User: My target is a histidine kinase from Oceanospirillaceae, possibly just one domain: MSQLAAHFDQEALSMLQEVMDDEFPELVDVYLRDSDQRLPLLHQAIAAESADDIRELAHSFKGASSNVSAHVLAELCFGLEKAGRDNELANVQEQLSDIEREYHQVKSLLQGMING

The starting nanobody is: QVQLVESGGGLVQAGDSLRLSCAASGRGSFGLIAGWFRQAPGKERERVASIHRVLGITDYADSVKGRFTISRDNAKRTLYLQMNTLKPEDTAVYYCAASYLTDWKYWGQGTQVTVSS

The predicted pose of the binder on its target:
């Protein structure tokens, strides 16, 4: 079973690579830079118990992850977005840990694709 | 850096059609999402249309649905806006723009469209 299938919509990812062609590395670089900046902001929002900030940051992370075909990460971000929307913050730290773990896998795989 | 240059603007009568073009030159192209924006005097810039490079999905402002069509030619690195049934309310400077993800980072300098009654 492909490592990619555990984290990405493989058909969407293949099409993304084909259409973006020589711009795929730049797309990945932008995604990773933006995502790396979001994680500390999410930690700050959770520490501040700011449901609105959690919702907005998770929504943005969900959209960006969908655009790189990382559907598993996008689904996790949707869960955190919903937690912020519903002001149900009891488990948001654990949700962020799951997001970070998945993001690490997504990041490693995307980097391998632009370096290979 | 990519440079975006619009062309095709001008003065037309209400009911006329125009086709705007946006050429990408230099390094890069239109990223993942390309779009057209417009700004009328004294108003905020508004998105008119956008197109997703991979999915081909288009989105339009309500005020132009059914009259405007966005398209792109990846081989020519050109984005188009076909504007039919133009109205005086469409008078604006039109900009093309490009986004890799969420932020519209790259902009053309604009082309004036003026629609007289």
């Amino acid at each position: 079973m492909s490592q990619l299938a555990a984290h990405f919509d493989q058909e969407a990812l293949s099409m993304l690579q084909e259409v973006m062609d020589d711009e795929f590395p730049e797309l990945v670089d932008v995604y990773l830079r933006d995502s790396d900046q979001r994680l500390p902001l999410l930690h700050q929002a959770i520490a501040a118990e700011s449901a609105d900030d959690i919702r907005e940051l998770a929504h943005s992370f969900k959209g960006a992850s969908s655009n790189v075909s990382a559907h598993v990460l996008a689904e996790l971000c949707f869960g955190l977005e919903k937690a912020g929307r519903d002001n149900e913050l009891a488990n948001v730290q654990e949700q962020l840990s799951d997001i970070e773990r998945e993001y690490h896998q997504v990041k490693s795989l995307l980097q391998g694709m632009i370096n290979g | 850096q990519v440079q975006l240059v619009e062309s095709g603007g001008g003065l037309v009568q209400a009911g006329d059609s125009l086709r705007l073009s946006c050429a990408a030159s230099g390094r890069g192209s239109f990223g993942l999402i390309a779009g057209w924006f417009r700004q009328a005097p004294g108003k905020e810039r508004e998105r008119v249309a956008s197109i997703h490079r991979v999915l081909g999905i288009t989105d339009y402002a309500d005020s132009v649905k059914g009259r405007f069509t966005i398209s792109r030619d990846n081989a020519k690195r050109t984005l188009y806006l076909q504007m039919n049934t133009l109205k005086p309310e469409d008078t604006a400077v039109y900009y093309c723009a490009a986004s890799y993800l969420t932020d519209w980072k790259y902009w053309g300098q604009g082309t004036q469209v003026t629609v007289s009654s």

How does it sit?

Model: Structures and outcomes here are all computed, with nothing measured in a lab. Numbering is sequential along each chain.

The nanobody rests against target helices. Its CDR3 residues Tyr100 and Leu101 cover target Leu27 and Val30. In CDR2, Val54 meets target Met15, Leu16 and Val19, while Arg53 forms a salt bridge with target Glu23. CDR1 reaches target Glu23 and Asn67.

User: Gly28 grazes target Glu23, and Leu32 rests on target Asn67. What is the expected affinity change for G28R with L32Q?

Model: A decrease, with no reliable pose. Making Leu32 polar may hurt, though G28R could also be responsible.

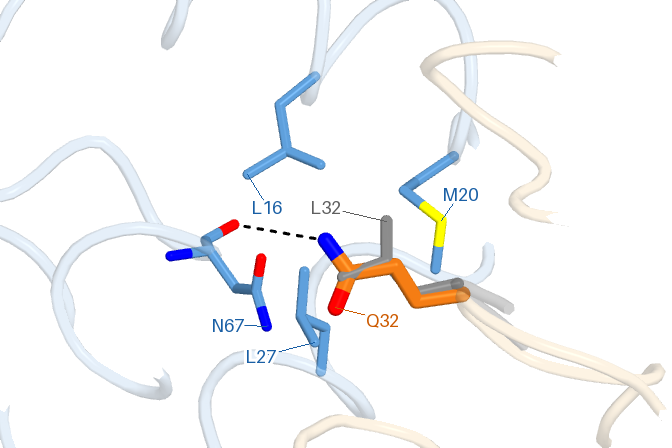
L32Q, old side chain gray and new orange, with target Leu16, Met20, Leu27 and Asn67 in blue. Dashes in these pictures mark polar contacts in a single prediction; only those that persist from model to model count as bonds in the text.

User: Phe30 skims target Glu23, His52 skims target Asn67, and Ile33 lacks steady contact. Do F30A, I33F and H52Y compromise recognition?

Model: No, predicted recognition is essentially unaffected. Phe33 reaches target Asn67, perhaps offsetting lost contacts with target Met20.

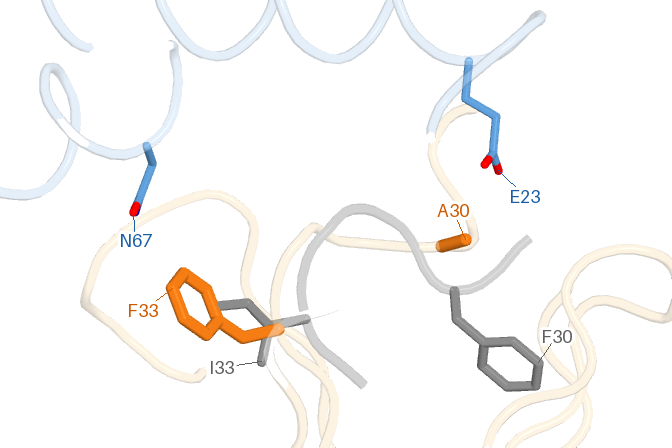
F30A and I33F beside target Glu23 and Asn67.

User: Ser29's backbone hydrogen-bonds to target Glu23, which Phe30 brushes. Does S29F with F30A gain or lose affinity?

Model: Neither; modelled affinity is conserved. Phe29 keeps the bond and covers target Val19 and Met20, but binder Arg53 leaves them, suggesting an even trade.

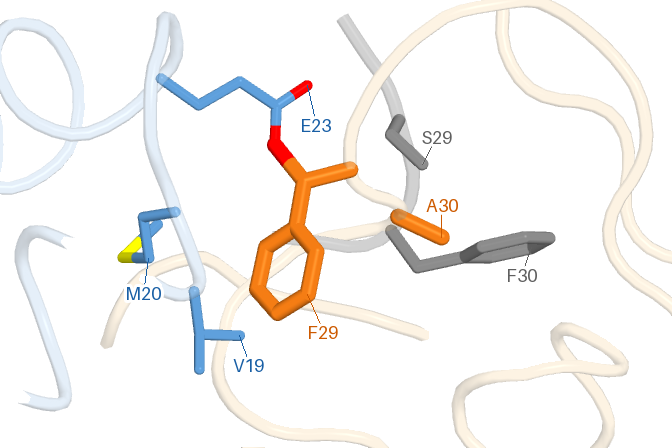
S29F and F30A with target Val19, Met20 and Glu23.

User: Leu101 touches target Leu27, Val30, Tyr31 and Ala64; Ile33 has no steady partner. Is I33F with L101I an upgrade?

Model: No, more of a predicted sidegrade. Both new residues engage target Asn67, possibly balancing Arg53's lost hold on target Val19 and Met20.

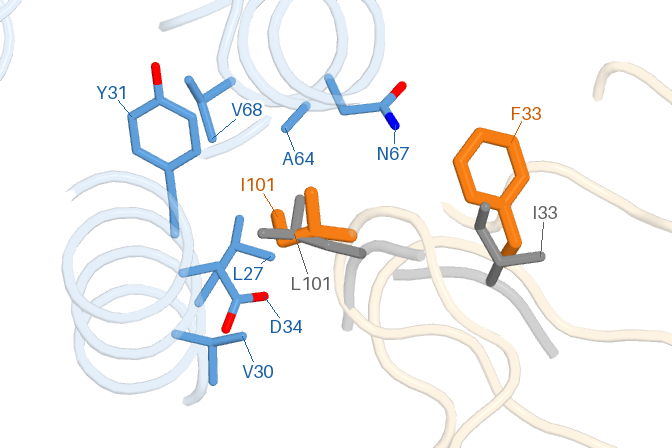
L101I and I33F with target Leu27, Tyr31, Ala64 and Asn67.

User: Ser29 bonds to target Glu23, and Val54 meets target Met15, Leu16 and Val19. What affinity change is expected from S29Y with V54Y?

Model: A decrease, so the starting design remains the baseline. No dependable pose emerges; tyrosine may be too bulky at position 54.

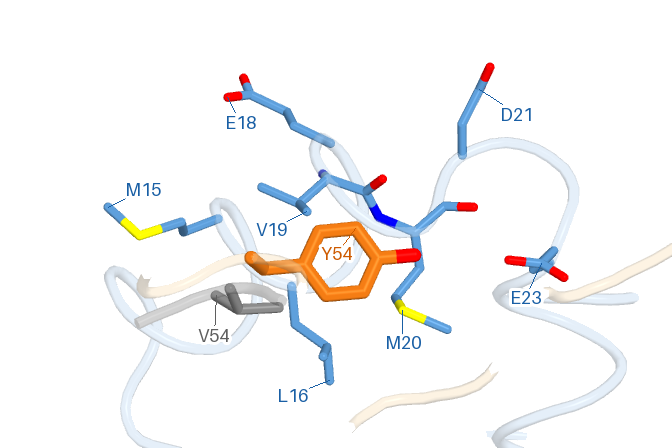
V54Y laid onto the earlier pose, near target Met15, Leu16 and Val19.

User: Gly31 grazes target Met20 and Glu23, while Leu101 covers the patch around target Leu27. Do G31Y and L101I compromise recognition?

Model: No, predicted recognition improves, making this the baseline. Ile101 keeps the patch and, like binder Ile33 and His52, engages target Asn67. Binder Tyr31 has no steady contact, so it might help by shaping its loop.

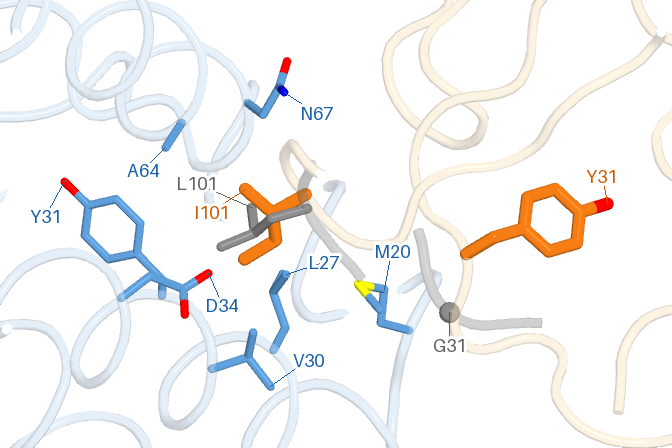
L101I and G31Y with target Met20, Leu27, Ala64 and Asn67.

User: Now Ser29 brushes target Glu23, Phe30 lies against target Glu23 and Glu26, and His52 hydrogen-bonds to target Asn67's backbone. Do S29F, F30A and H52Y gain or lose affinity?

Model: They lose much predicted affinity, leaving no credible pose. Disturbing the Phe30 and His52 contacts together may be too costly.

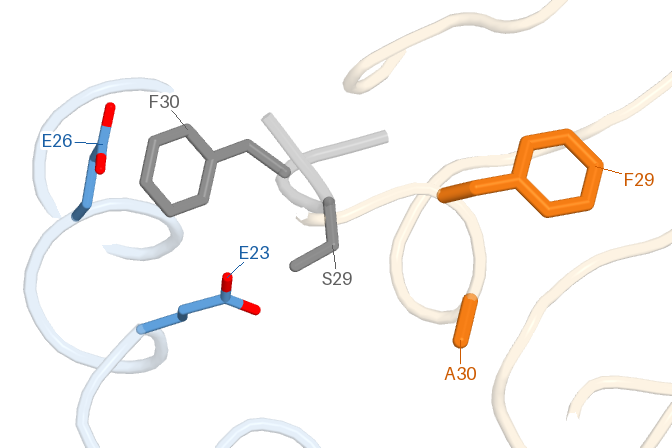
F30A and S29F overlaid on the earlier pose, beside target Glu23 and Glu26.

User: Tyr100 contacts target Glu26, Leu27 and Val30; Gly28 holds nothing steadily. Is G28S with Y100V an upgrade?

Model: Yes, a predicted upgrade, and both carry forward. Val100 touches only target Val30, and Ser28 finds no partner, so contacts don't explain the gain.

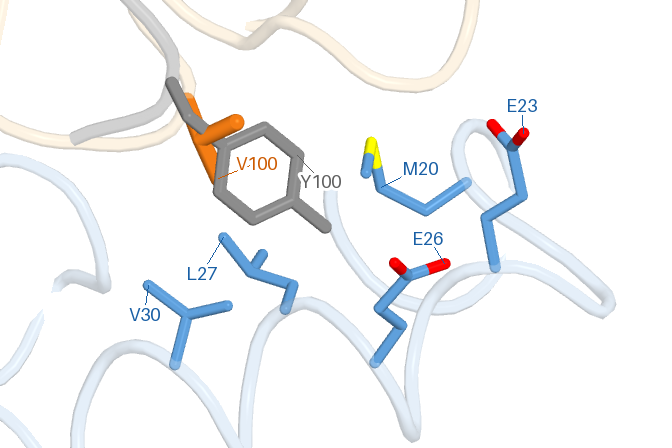
Y100V with target Glu26, Leu27 and Val30.

User: Ser29 skims target Glu23, and Ser99 lacks lasting contact. What is the expected affinity change for S29F with S99A?

Model: An increase, giving a new baseline. Neither new residue steadily touches the target, leaving the reason unclear.

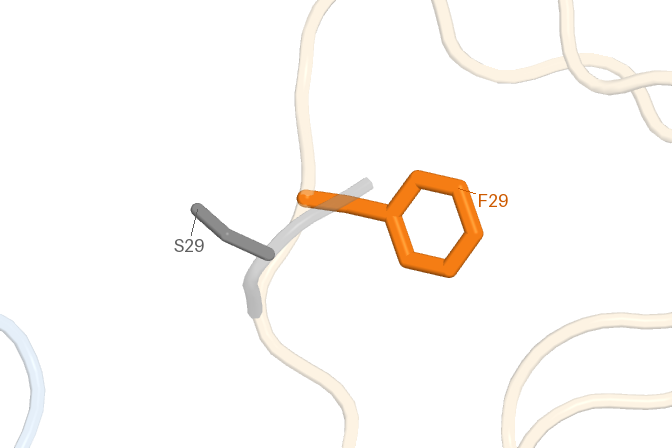
S29F, with the old binder laid onto the new pose and no target residue close enough to draw.

User: Leu32 touches target Met20 and Asn67; Val54, target Met15, Leu16, Val19 and Met20; Thr102, target Gly63 and Ala64. Do L32I, V54G and T102D compromise recognition?

Model: Yes, modelled recognition suffers. Asp102 gains a salt bridge to target Arg38 but approaches like-charged target Asp34. Ile32 loses target Asn67, and Gly54 hardly reaches its patch. Lost packing plausibly outweighs the bridge.

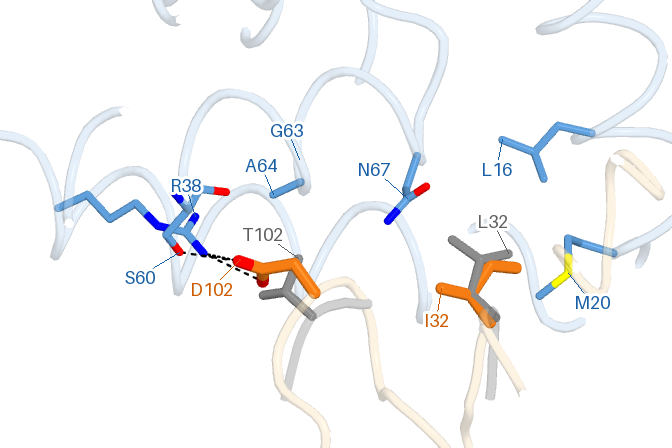
T102D and L32I with target Met20, Arg38, Ser60 and Asn67.

User: Phe30 covers target Met20, Glu23, Glu26 and Leu27, Arg53 pairs with target Glu23, and Val54 occupies the patch around target Leu16. Do F30R, R53S and V54P gain or lose affinity?

Model: Predicted affinity falls sharply, with no trustworthy pose. The substitutions probably sacrifice both the salt bridge and hydrophobic packing.

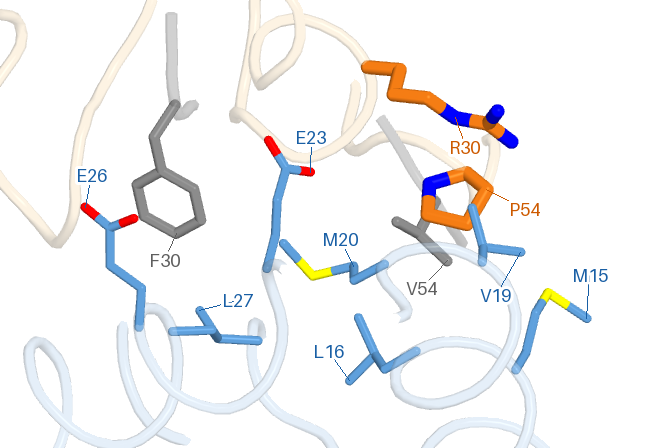
V54P and F30R placed on the earlier pose, with target Leu16, Val19, Glu23 and Glu26.

User: Phe30 retains those contacts, Ile33 meets target Asn67, and Leu55 meets target Ala12 and Met15. Is combining F30A, I33F and L55T an upgrade?

Model: Yes, a computed upgrade that becomes the baseline. Ala30's backbone bonds to target Glu26, Phe33 keeps target Asn67, and Thr55 disengages. Binder Arg27 gains a salt bridge to target Glu26, so CDR1 may settle better, although F30A brings no gain in earlier combinations.

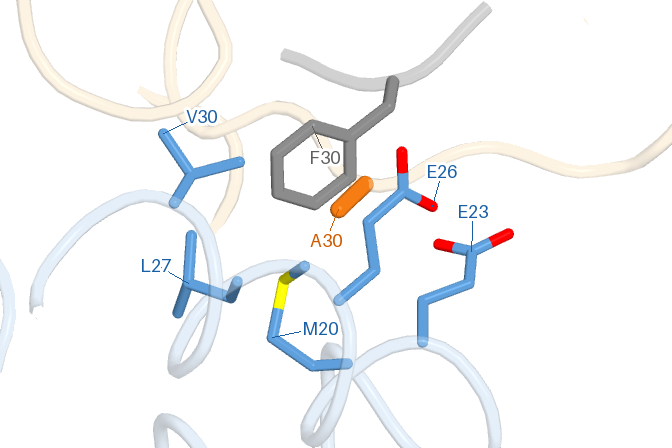
F30A with target Glu23, Glu26 and Leu27.

User: Phe29's backbone now bonds to target Glu23, and Val100 touches target Val30. What affinity change is expected from F29I with V100I?

Model: A decrease. Ile100 keeps its partner, but binder positions 29 and 30 lose their backbone hydrogen bonds, a plausible cause.

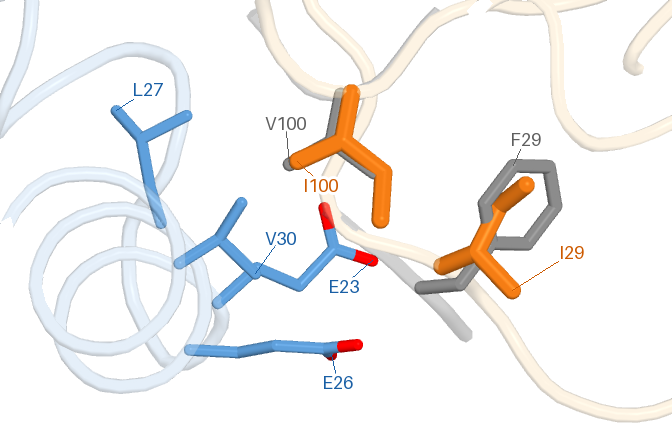
V100I and F29I with target Glu23, Glu26 and Val30.

User: Leu32 contacts target Met20, Leu27 and Asn67; Phe33, target Asn67; Arg53, target Val19, Met20 and Glu23. Do L32E, F33Q and R53Y compromise recognition?

Model: Yes, severely in the prediction, and no pose is convincing. Likely liabilities are a charge beside hydrophobic residues and the missing salt bridge.

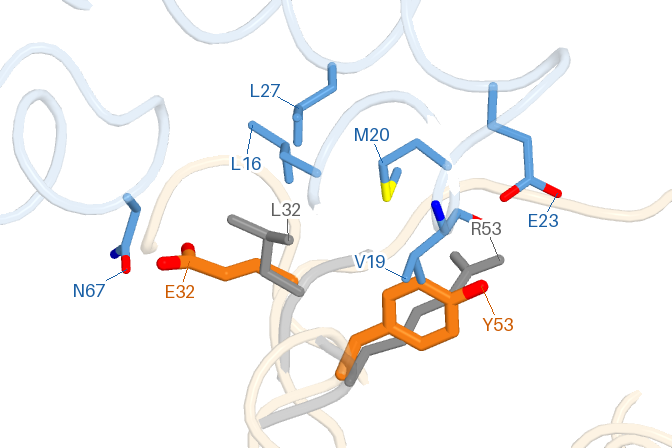
L32E and R53Y superimposed on the earlier pose, with target Met20, Glu23 and Leu27.

User: Phe29 bonds to target Glu23, and Ile101 covers target Leu27, Val30, Tyr31 and Ala64. Does F29N with I101L gain or lose affinity against the baseline?

Model: It loses predicted affinity. Asn29 drops the bond, and Leu101 leaves target Ala64, though its backbone bonds to target Asn67. Either loss could matter.

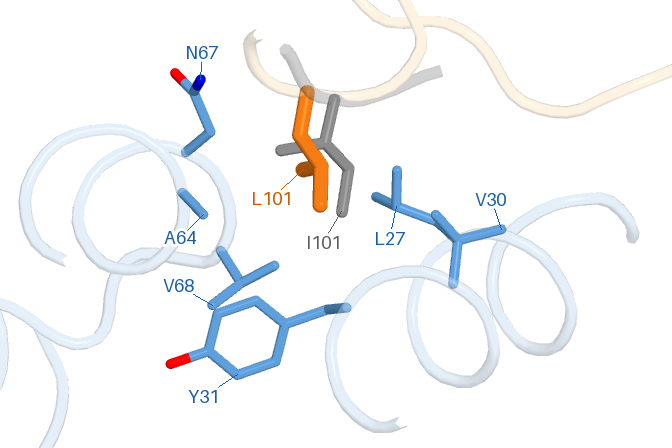
I101L with target Leu27, Tyr31, Ala64 and Asn67.

User: His52 only brushes target Asn67, while Ala34 and Ile57 lack steady contacts. Is combining A34S, H52Y and I57S an upgrade?

Model: Yes, a predicted upgrade, and all three are kept. Tyr52 still just brushes target Asn67 and neither serine engages, so contacts offer no explanation.

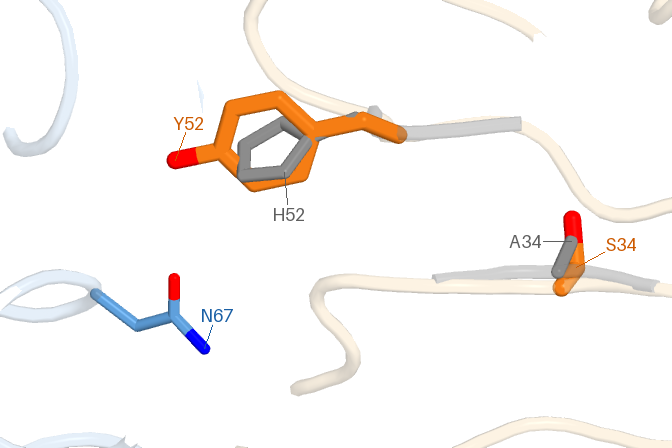
H52Y and A34S with target Asn67.

User: Which design is best overall?

Model: That last one, which has a confidently modelled interface and is predicted to bind far better than the start: QVQLVESGGGLVQAGDSLRLSCAASGRSFAYLFSGWFRQAPGKERERVASIYRVTGSTDYADSVKGRFTISRDNAKRTLYLQMNTLKPEDTAVYYCAAAVITDWKYWGQGTQVTVSS

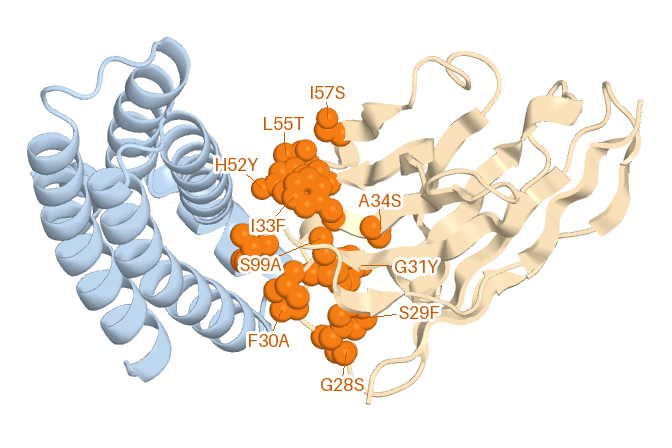
The final complex, target pale blue and binder pale orange, with side chains changed from the start as orange spheres.

User: What does this target want from a binder?

Model: Substitutions come in groups, so individual roles are inferred. The predictions favor moderately sized hydrophobic side chains: Val54 against target Met15, Leu16 and Val19; Leu32 against target Leu27 and Asn67; Val100 on target Val30; and Ile101 against target Leu27, Tyr31 and Ala64.

Around these, they favor positive Arg53 opposite target Glu23, Phe29 offering its backbone to that same glutamate and, in the later designs, small Ala30 beside target Glu26 with Phe33 on target Asn67.

They disfavor designs that make binder position 32 polar or charged, remove Arg53, or replace Val54 with glycine, proline or bulky tyrosine.